The starting design is a 114-residue nanobody against a DUF1120 domain-containing protein from Rhizobium, and it sits on the target's strands, with CDR2 making most of the contact. All structures and binding effects here are computed, and none has been measured.

Target, possibly one domain of the protein: MSKALLTASLLISLMATYQTLASEASFLNAMQGSYVGRGIVRLRTNLEPIKVKCRFRSSATASSLSLSGSCAGLVVISKKISADIRLAGTRYKGTYLGAGTGPAALSGKRLGNAIAFSVRWAKNVNGDRDATLTVEKVGAAGLTLKTTDRDPKTGKLVITSEIVMTRR

Starting nanobody: QVQLVESGGGLVQAEGSLRLSCLVSGDVVDLNTAGWYRQAPGKQREFVARIGISGYALYADSVRGRFTISKDNSKKTLYLQMGSLQPEDTAVYYCRLETVRDYWGQGTQVTVSS

Structure prediction before any mutation:
């Protein structure tokens, strides 16, 4: 193998890595800003949803996104929710606070206009420590957070929260 | 087993109106989050409107104030009322239903002549 072939392969690999990082940076930066929204929350998979109004703020770097805010409903006084997400190689990792059980671990991947996370709660929630979180960019100014969990009695997947937001 | 069928497309003059419908059939109890997307020839599919479980709606800037999304759970139907139509609105319009899974319709053509 000539030195020229090895050099060209390294340059191609570096350019592909750079384009991947720039693509993810653009994606993360497109989600920063201040958001207002409405949604639903189920306190358990077998309970009726509670309508909520939410306000969130996000900030981004080339490799991270930090979301924080609060949601309020008629029965529930405002609760704080946060997610700190970072790109680690080709995967996203992070921490989610919002279930009242302490920090949850996030691990996920980019899927189109969304990041799909596996969630590992600090304690059992709805019968185990597992759930999903999706963070989706919707058009130029929309953002949606959605969680799903499995009902321990029926085994069915249930949407346990969904917050639809628009940037102000 | 879930199927989405769009209807209501067609040819309309500029400044005209159309109402698109998306009938959801199969094993679905409630319409959850649902939306409309469109794809013009040679372009990527783009977001148009989305209505969440709560009934809160989002719109693309290009259609805000002209289009209205709504849903009727009893009829299992999603609607898009399109007003003040312009040639730039010409596209195939797709409905999307978001349960724990994503479902898409086959699309309906909207053509706006000047």
């Amino acid at each position: 193998m000539s030195k020229a072939l090895l050099t060209a392969s390294l340059l191609i690999s570096l350019m592909a890595t750079y384009q991947t990082l720039a693509s993810e940076a653009s994606f993360l930066n497109a989600m920063q800003g201040s958001y207002v929204g409405r949604g639903i929350v189920r306190l358990r998979t077998n309970l009726e949803p509670i309508k909520v109004k939410c306000r969130f703020r996000s900030s981004a770097t080339a490799s991270s996104l930090s979301l924080s805010g609060s949601c309020a409903g008629l029965v529930v006084i405002s609760k704080k929710i946060s997610a700190d997400i970072r790109l680690a190689g080709t995967r996203y990792k992070g921490t989610y606070l919002g279930a009242g059980t302490g920090p949850a671990a996030l691990s996920g991947k980019r899927l189109g206009n969304a990041i799909a996370f596996s969630v590992r709660w600090a304690k059992n929630v709805n019968g185990d420590r597992d759930a999903t979180l999706t963070v989706e960019k919707v058009g130029a100014a929309g953002l949606t957070l959605k969680t799903t969990d499995r009902d321990p009695k029926t085994g069915k997947l249930v949407i346990t929260s969904e917050i639809v937001m628009t940037r102000r | 087993q879930v199927q989405l069928v769009e209807s209501g497309g067609g040819l309309v003059q500029a400044e005209g109106s159309l109402r698109l419908s998306c009938l959801v059939s199969g094993d679905v109890v409630d319409l959850n989050t649902a939306g409309w997307y469109r794809q013009a020839p040679g372009k990527q599919r783009e977001f148009v409107a989305r209505i969440g479980i709560s009934g809160y709606a989002l719109y693309a800037d290009s259609v805000r104030g002209r289009f209205t999304i709504s849903k009727d759970n009893s009829k299992k139907t999603l609607y898009l009322q399109m007003g003040s139509l312009q040639p730039e609105d010409t596209a195939v319009y797709y409905c999307r239903l978001e349960t724990v899974r994503d479902y898409w319709g086959q699309g309906t053509q909207v053509t706006v002549s000047s």

Numbering runs sequentially along each chain, with no antibody scheme. In CDR2, I53 rests on the target's I40, I159 and E162, S54 on G39, Y56 on G37, R38 and V164, and L58 on V138 and V164 through T166. Framework residue F47 covers the target's V138 and G139. The binder's R50 and R96 form salt bridges with target E136, which also has binder E98 nearby. Binder T33 hydrogen-bonds to target E162, while in CDR3, T99 makes a backbone hydrogen bond to target K146 and V100 leans on L157.

Round 1 makes the mutations R96→T and V100→A, and predicted affinity is far lower. The threonine gives up the salt bridge to target E136, the alanine still reaches target L157, and binder R50 no longer lies against target T144. Both side chains shrink at once, so the loss can't be assigned to either. The starting design remains the baseline, meaning the best design so far, on which each round is built.

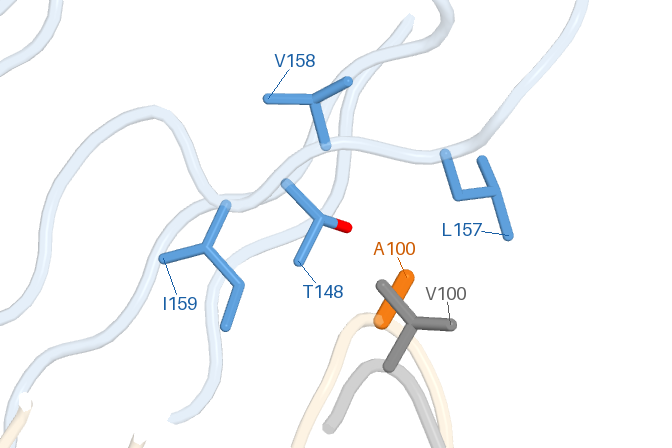
V100→A is shown with the old side chain in gray, the new one in orange, and target T148, L157, V158 and I159 in blue. Here and below, any dashes link polar atoms that lie close in one sampled model; the text follows the consensus of the predictions, so the two can differ.

With R50→Y and S54→N, round 2 underperforms badly in silico. The tyrosine touches target V138, T144 and V164 and hydrogen-bonds to E162, but arginine's salt bridge to E136 and hydrogen bond to T144 are gone. N54 bonds to the backbone of target G39, while binder Y56 loses target G37 and L58 loses T166. The new hydrogen bonds apparently don't repay what is disturbed.

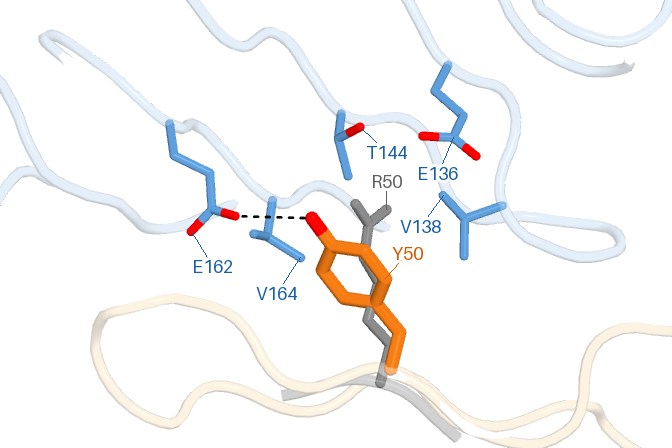
R50→Y is shown with target E136, V138, T144, E162 and V164.

Round 3 tries T33→E and V100→K, leaving predicted affinity about the same. E33 forms a salt bridge with target K146, but puts a negative charge beside E162, the threonine's former partner. K100 lets go of target L157, and the pose shifts, moving binder S54 from target G39 to I40 and E162. Gains and losses may cancel, and neither mutation is kept.

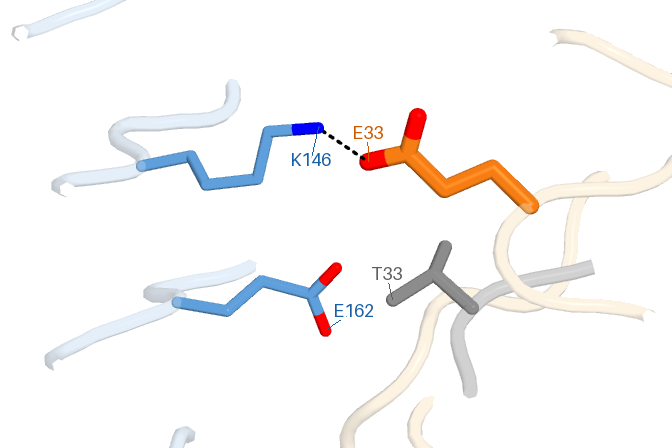
T33→E appears beside target K146 and E162.

R96→Y, alone in round 4, is neither favored nor disfavored by the calculation. The salt bridge to target E136 disappears and the tyrosine finds no lasting partner, but binder E98 now pairs with target K146, Y56 reaches M165 and L58 reaches G142. The baseline stays. That bridge looks dispensable here, so its loss alone is unlikely to explain round 1.

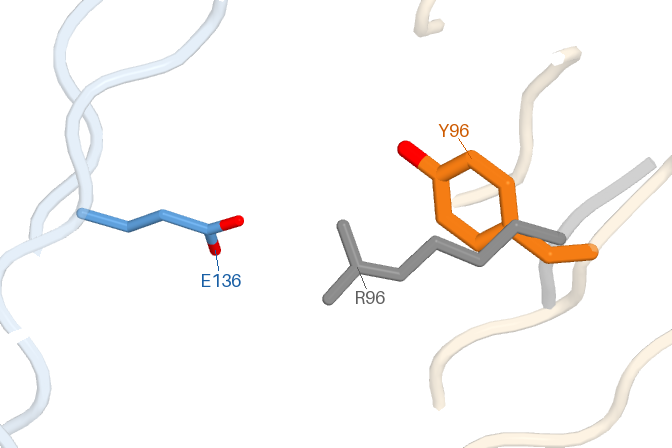
R96→Y is drawn with target E136.

Round 5 combines V29→K with Y56→F, and the result is predicted to bind more tightly. Position 29 has no stable contact with the target before or after. F56 keeps the tyrosine's contacts with target G37, R38 and V164 and adds M165 and T166, while binder S54 picks up R38. Removing the hydroxyl plausibly lets the ring settle across more of the strands, though a contribution from K29 can't be excluded. Both mutations enter the baseline.

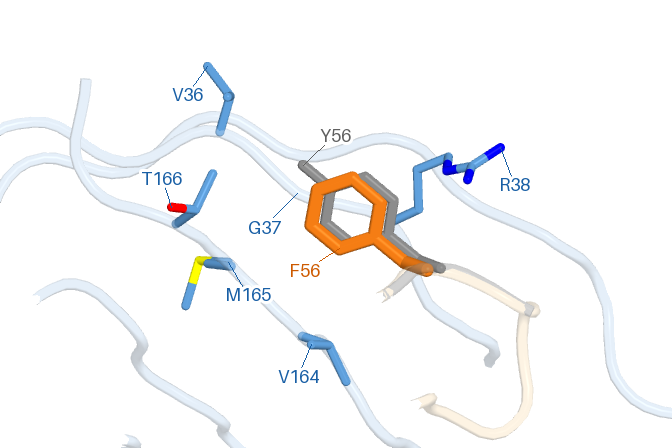
Y56→F is shown among target V36, G37, R38, V164, M165 and T166.

In round 6, T33→Y and L58→Y give a far poorer predicted binder. In the baseline, T33 hydrogen-bonds to target E162, and L58 nestles among target V138, G142, V164 and T166. The variant can't be placed reliably on the target, so its contacts are unknown. Crowding by the larger rings is only a guess, and both are dropped.

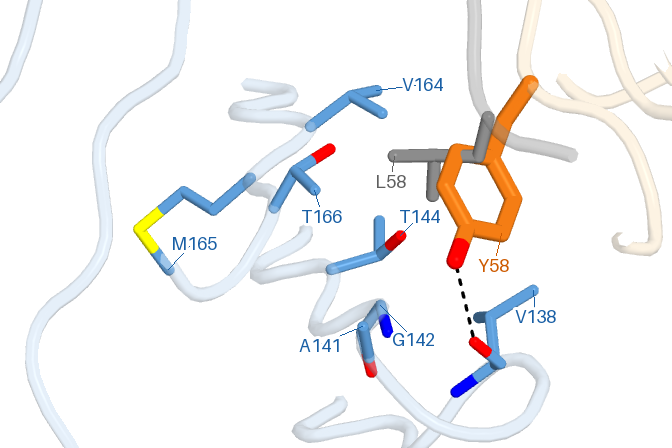
L58→Y is drawn with target residues including V138, G142, V164 and T166.

Round 7 pairs F56→V with L58→Y and is strongly disfavored by the calculation. Of the broad target patch under F56, valine retains only R38. Y58 adds hydrogen bonds to the backbone of target A141 and G142, but neither new residue touches V164. Losing that nonpolar cover is a likely cost, although the two mutations aren't separated. The baseline is unchanged.

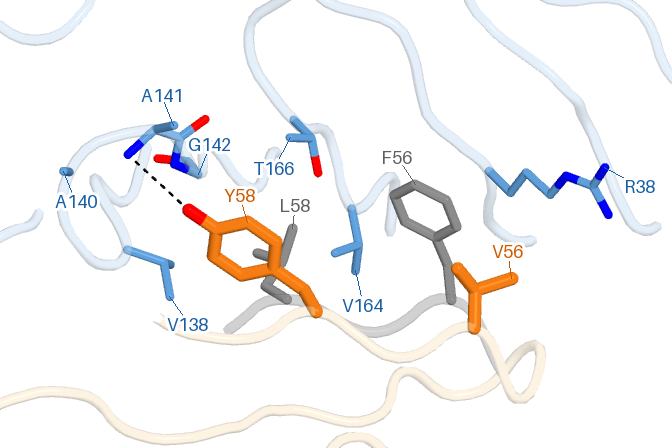
L58→Y and F56→V appear with target residues including R38, V138, A141, G142 and V164.

Round 8 makes the single mutation I53→E, which is predicted to bind much more weakly. The glutamate keeps the contact with target I40 and the backbone hydrogen bond to E162, but loses the packing against I159 and E162 and brings its charge close to E162. This site seems to want a hydrophobic side chain, since an acid both fits less well and invites repulsion. I53 stays.

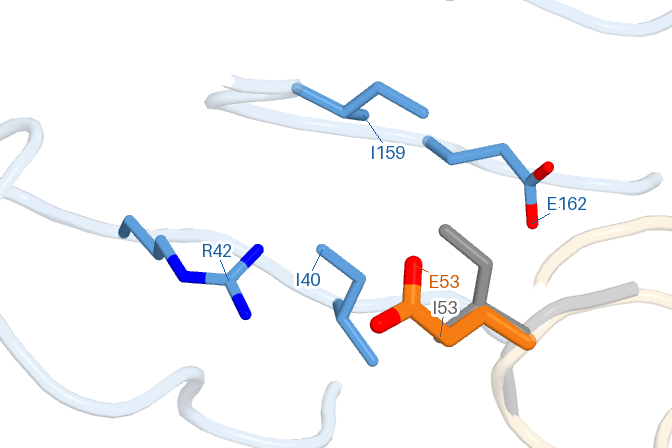
I53→E is shown with target I40, R42, I159 and E162.

T33→R and L58→G come together in round 9, and predicted affinity falls steeply. No trustworthy binding arrangement emerges, so there are no new contacts to explain it. Glycine removes the side chain that covers target V138 and V164, and arginine is much longer than the threonine beside target E162. Either could matter, and neither is carried forward.

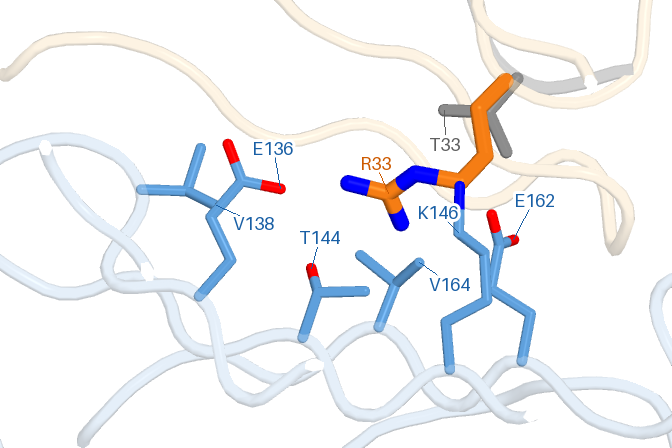
T33→R, with the variant laid onto the earlier design's pose, is shown with target E136, V138, T144, K146, E162 and V164.

Round 10 introduces F56→L and L58→R, which underperform by a wide margin in silico. Again the nanobody's placement is too uncertain to read. Both original residues lie on target V164 and T166, so a smaller side chain at 56 and a charged one at 58 plausibly break up a shared hydrophobic patch. The baseline keeps F56 and L58.

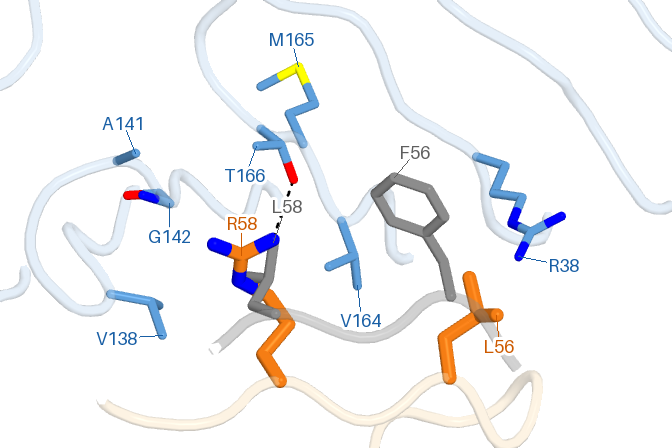
L58→R and F56→L are drawn with target residues including R38, V138, V164, M165 and T166.

E98→M, in round 11, makes a better predicted binder. The glutamate sits near target E136, acid against acid, whereas the methionine is neutral and only grazes target K146 and I159. Binder R50 actually loses its hydrogen bond and packing with target T144. With so little new contact, relief of an uncompensated repulsion is the likeliest explanation. M98 joins the baseline.

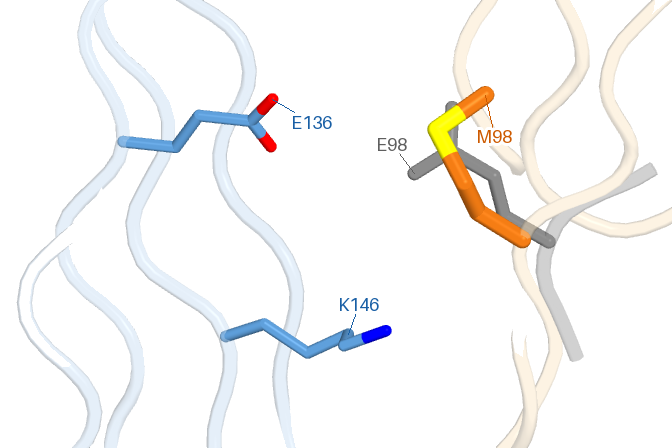
E98→M appears with target E136 and K146.

Round 12 tests N32→T with G52→S, and the pair is predicted to bind far more weakly. T32 loses a faint contact with target I159. S52 presses on target V164, which glycine only brushes, while binder F56 loses target M165 and T166 and S54 loses R38. A side chain at 52 may push the neighboring CDR2 residues out of place, though T32 could share the blame. Both are discarded.

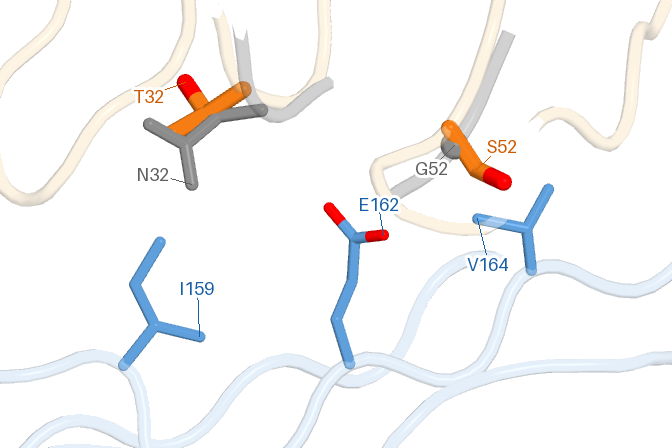
G52→S and N32→T are shown with target I159, E162 and V164.

For R50→Q and M98→D in round 13, predicted affinity is essentially level with the baseline. Q50 trades the salt bridge to target E136 and the contact with V138 for a hydrogen bond to T144. D98 puts an acid back near E136, but also forms a salt bridge with target K146, which may offset the repulsion. R50 is therefore replaceable in this combination, although the pair isn't adopted.

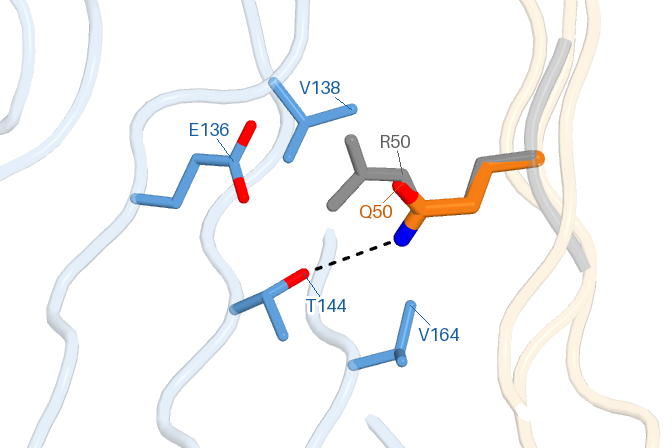
R50→Q is drawn with target E136, V138, T144 and V164.

Round 14 makes N32→F and performs about the same in silico. Asparagine only skims target I159, and the phenylalanine makes no persistent contact at all. Extra hydrophobic surface presumably earns nothing unless it lands on the target, and N32 is retained.

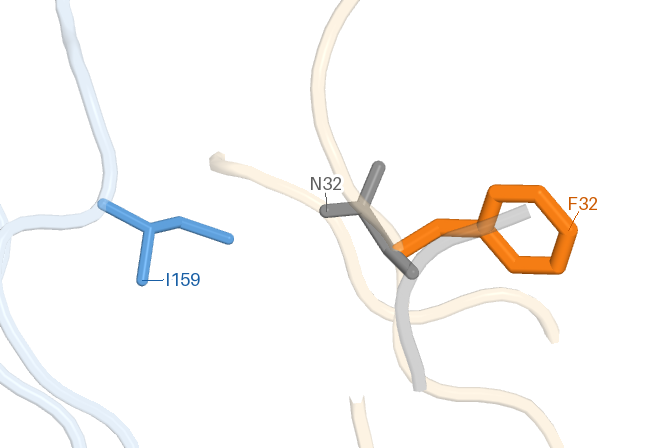
N32→F appears with target I159.

In round 15, M98→E and T99→D lower the predicted affinity. E98 is again close to target E136, with no salt bridge to K146 in return, and D99 simply preserves the backbone hydrogen bond to K146. Binder R50 regains target T144, but F56 loses M165 and T166. This fits the charge argument from round 11, although D99 may contribute. The baseline holds.

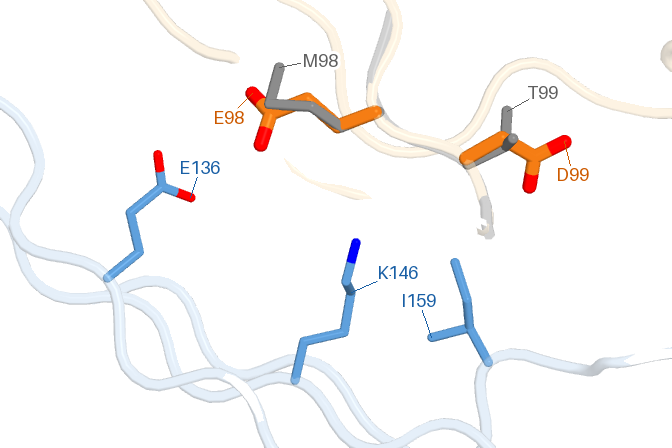
M98→E and T99→D are shown with target E136, K146 and I159.

G52→M, the sole mutation in round 16, is disfavored by the calculation. Methionine makes real contact with target T144, E162 and V164, but other binder residues pay for it: T33 loses its packing against target E162, S54 against R38, and F56 against G37. Together with round 12, this suggests that glycine's small size lets the surrounding residues sit close. G52 stays.

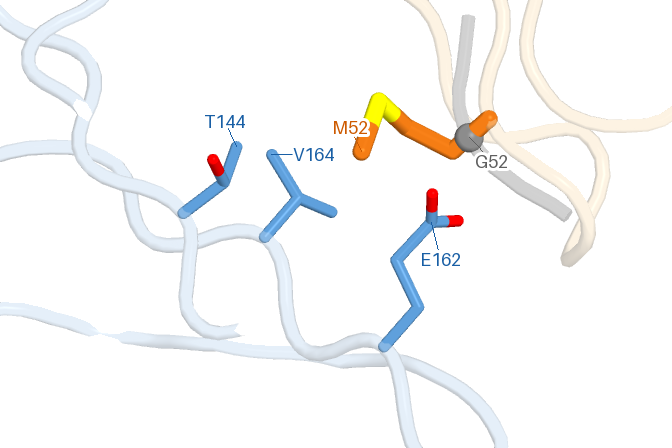
G52→M is drawn with target T144, E162 and V164.

Round 17 brings T33→S and A57→I, and the variant outperforms the baseline in silico. Serine keeps the hydrogen bond to target E162 without threonine's packing, and position 57 has no settled target contact in either form. Binder R50 moves its packing from target V138 to T144 and gains a salt bridge with E162. Removing a methyl group may make room for that pairing, but an indirect effect of I57 is also possible. Both mutations are kept.

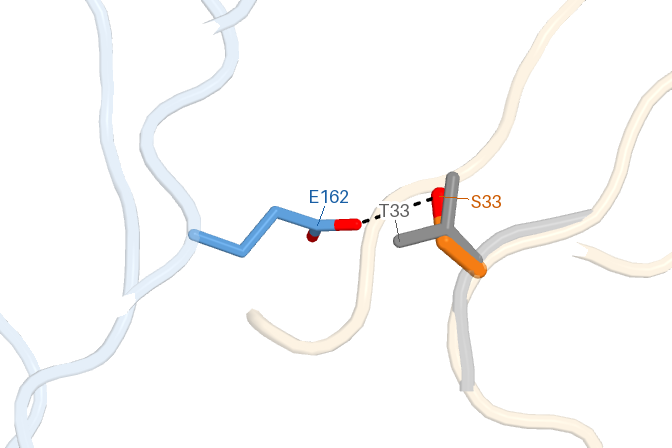
T33→S is shown beside target E162.

The best design overall carries V29→K, T33→S, Y56→F, A57→I and E98→M. It is predicted to bind far more tightly than the starting nanobody, and its interface is modelled with confidence.

Final nanobody: QVQLVESGGGLVQAEGSLRLSCLVSGDVKDLNSAGWYRQAPGKQREFVARIGISGFILYADSVRGRFTISKDNSKKTLYLQMGSLQPEDTAVYYCRLMTVRDYWGQGTQVTVSS

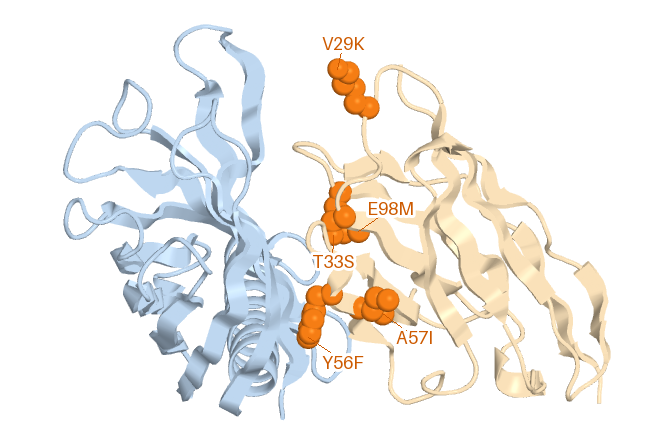
The whole final complex is shown with the target in pale blue, the binder in pale orange, and the side chains that differ from the start as orange spheres.

For this target, the predictions favor a hydrophobic CDR2 lying close against the strands. That means isoleucine at binder position 53 over target I40 and I159, phenylalanine at 56 spanning G37, R38 and V164 through T166, and leucine at 58 over V138 and V164, with glycine at 52 apparently leaving them room. Binder F47, T99 and V100 supply further contacts around that core.

Near the target's charged residues, the favored design has a small hydroxyl side chain at binder position 33 for target E162, an arginine at 50 bridging E136 and E162, and a neutral residue at 98. Binder R96 also pairs with E136, though each arginine can be replaced in at least one setting with little predicted change. The calculations argue against an acid near target E136 or E162 with no compensating salt bridge, against added bulk at binder position 52, and against combinations that remove the ring at 56 or replace the leucine at 58, even when they bring new hydrogen bonds.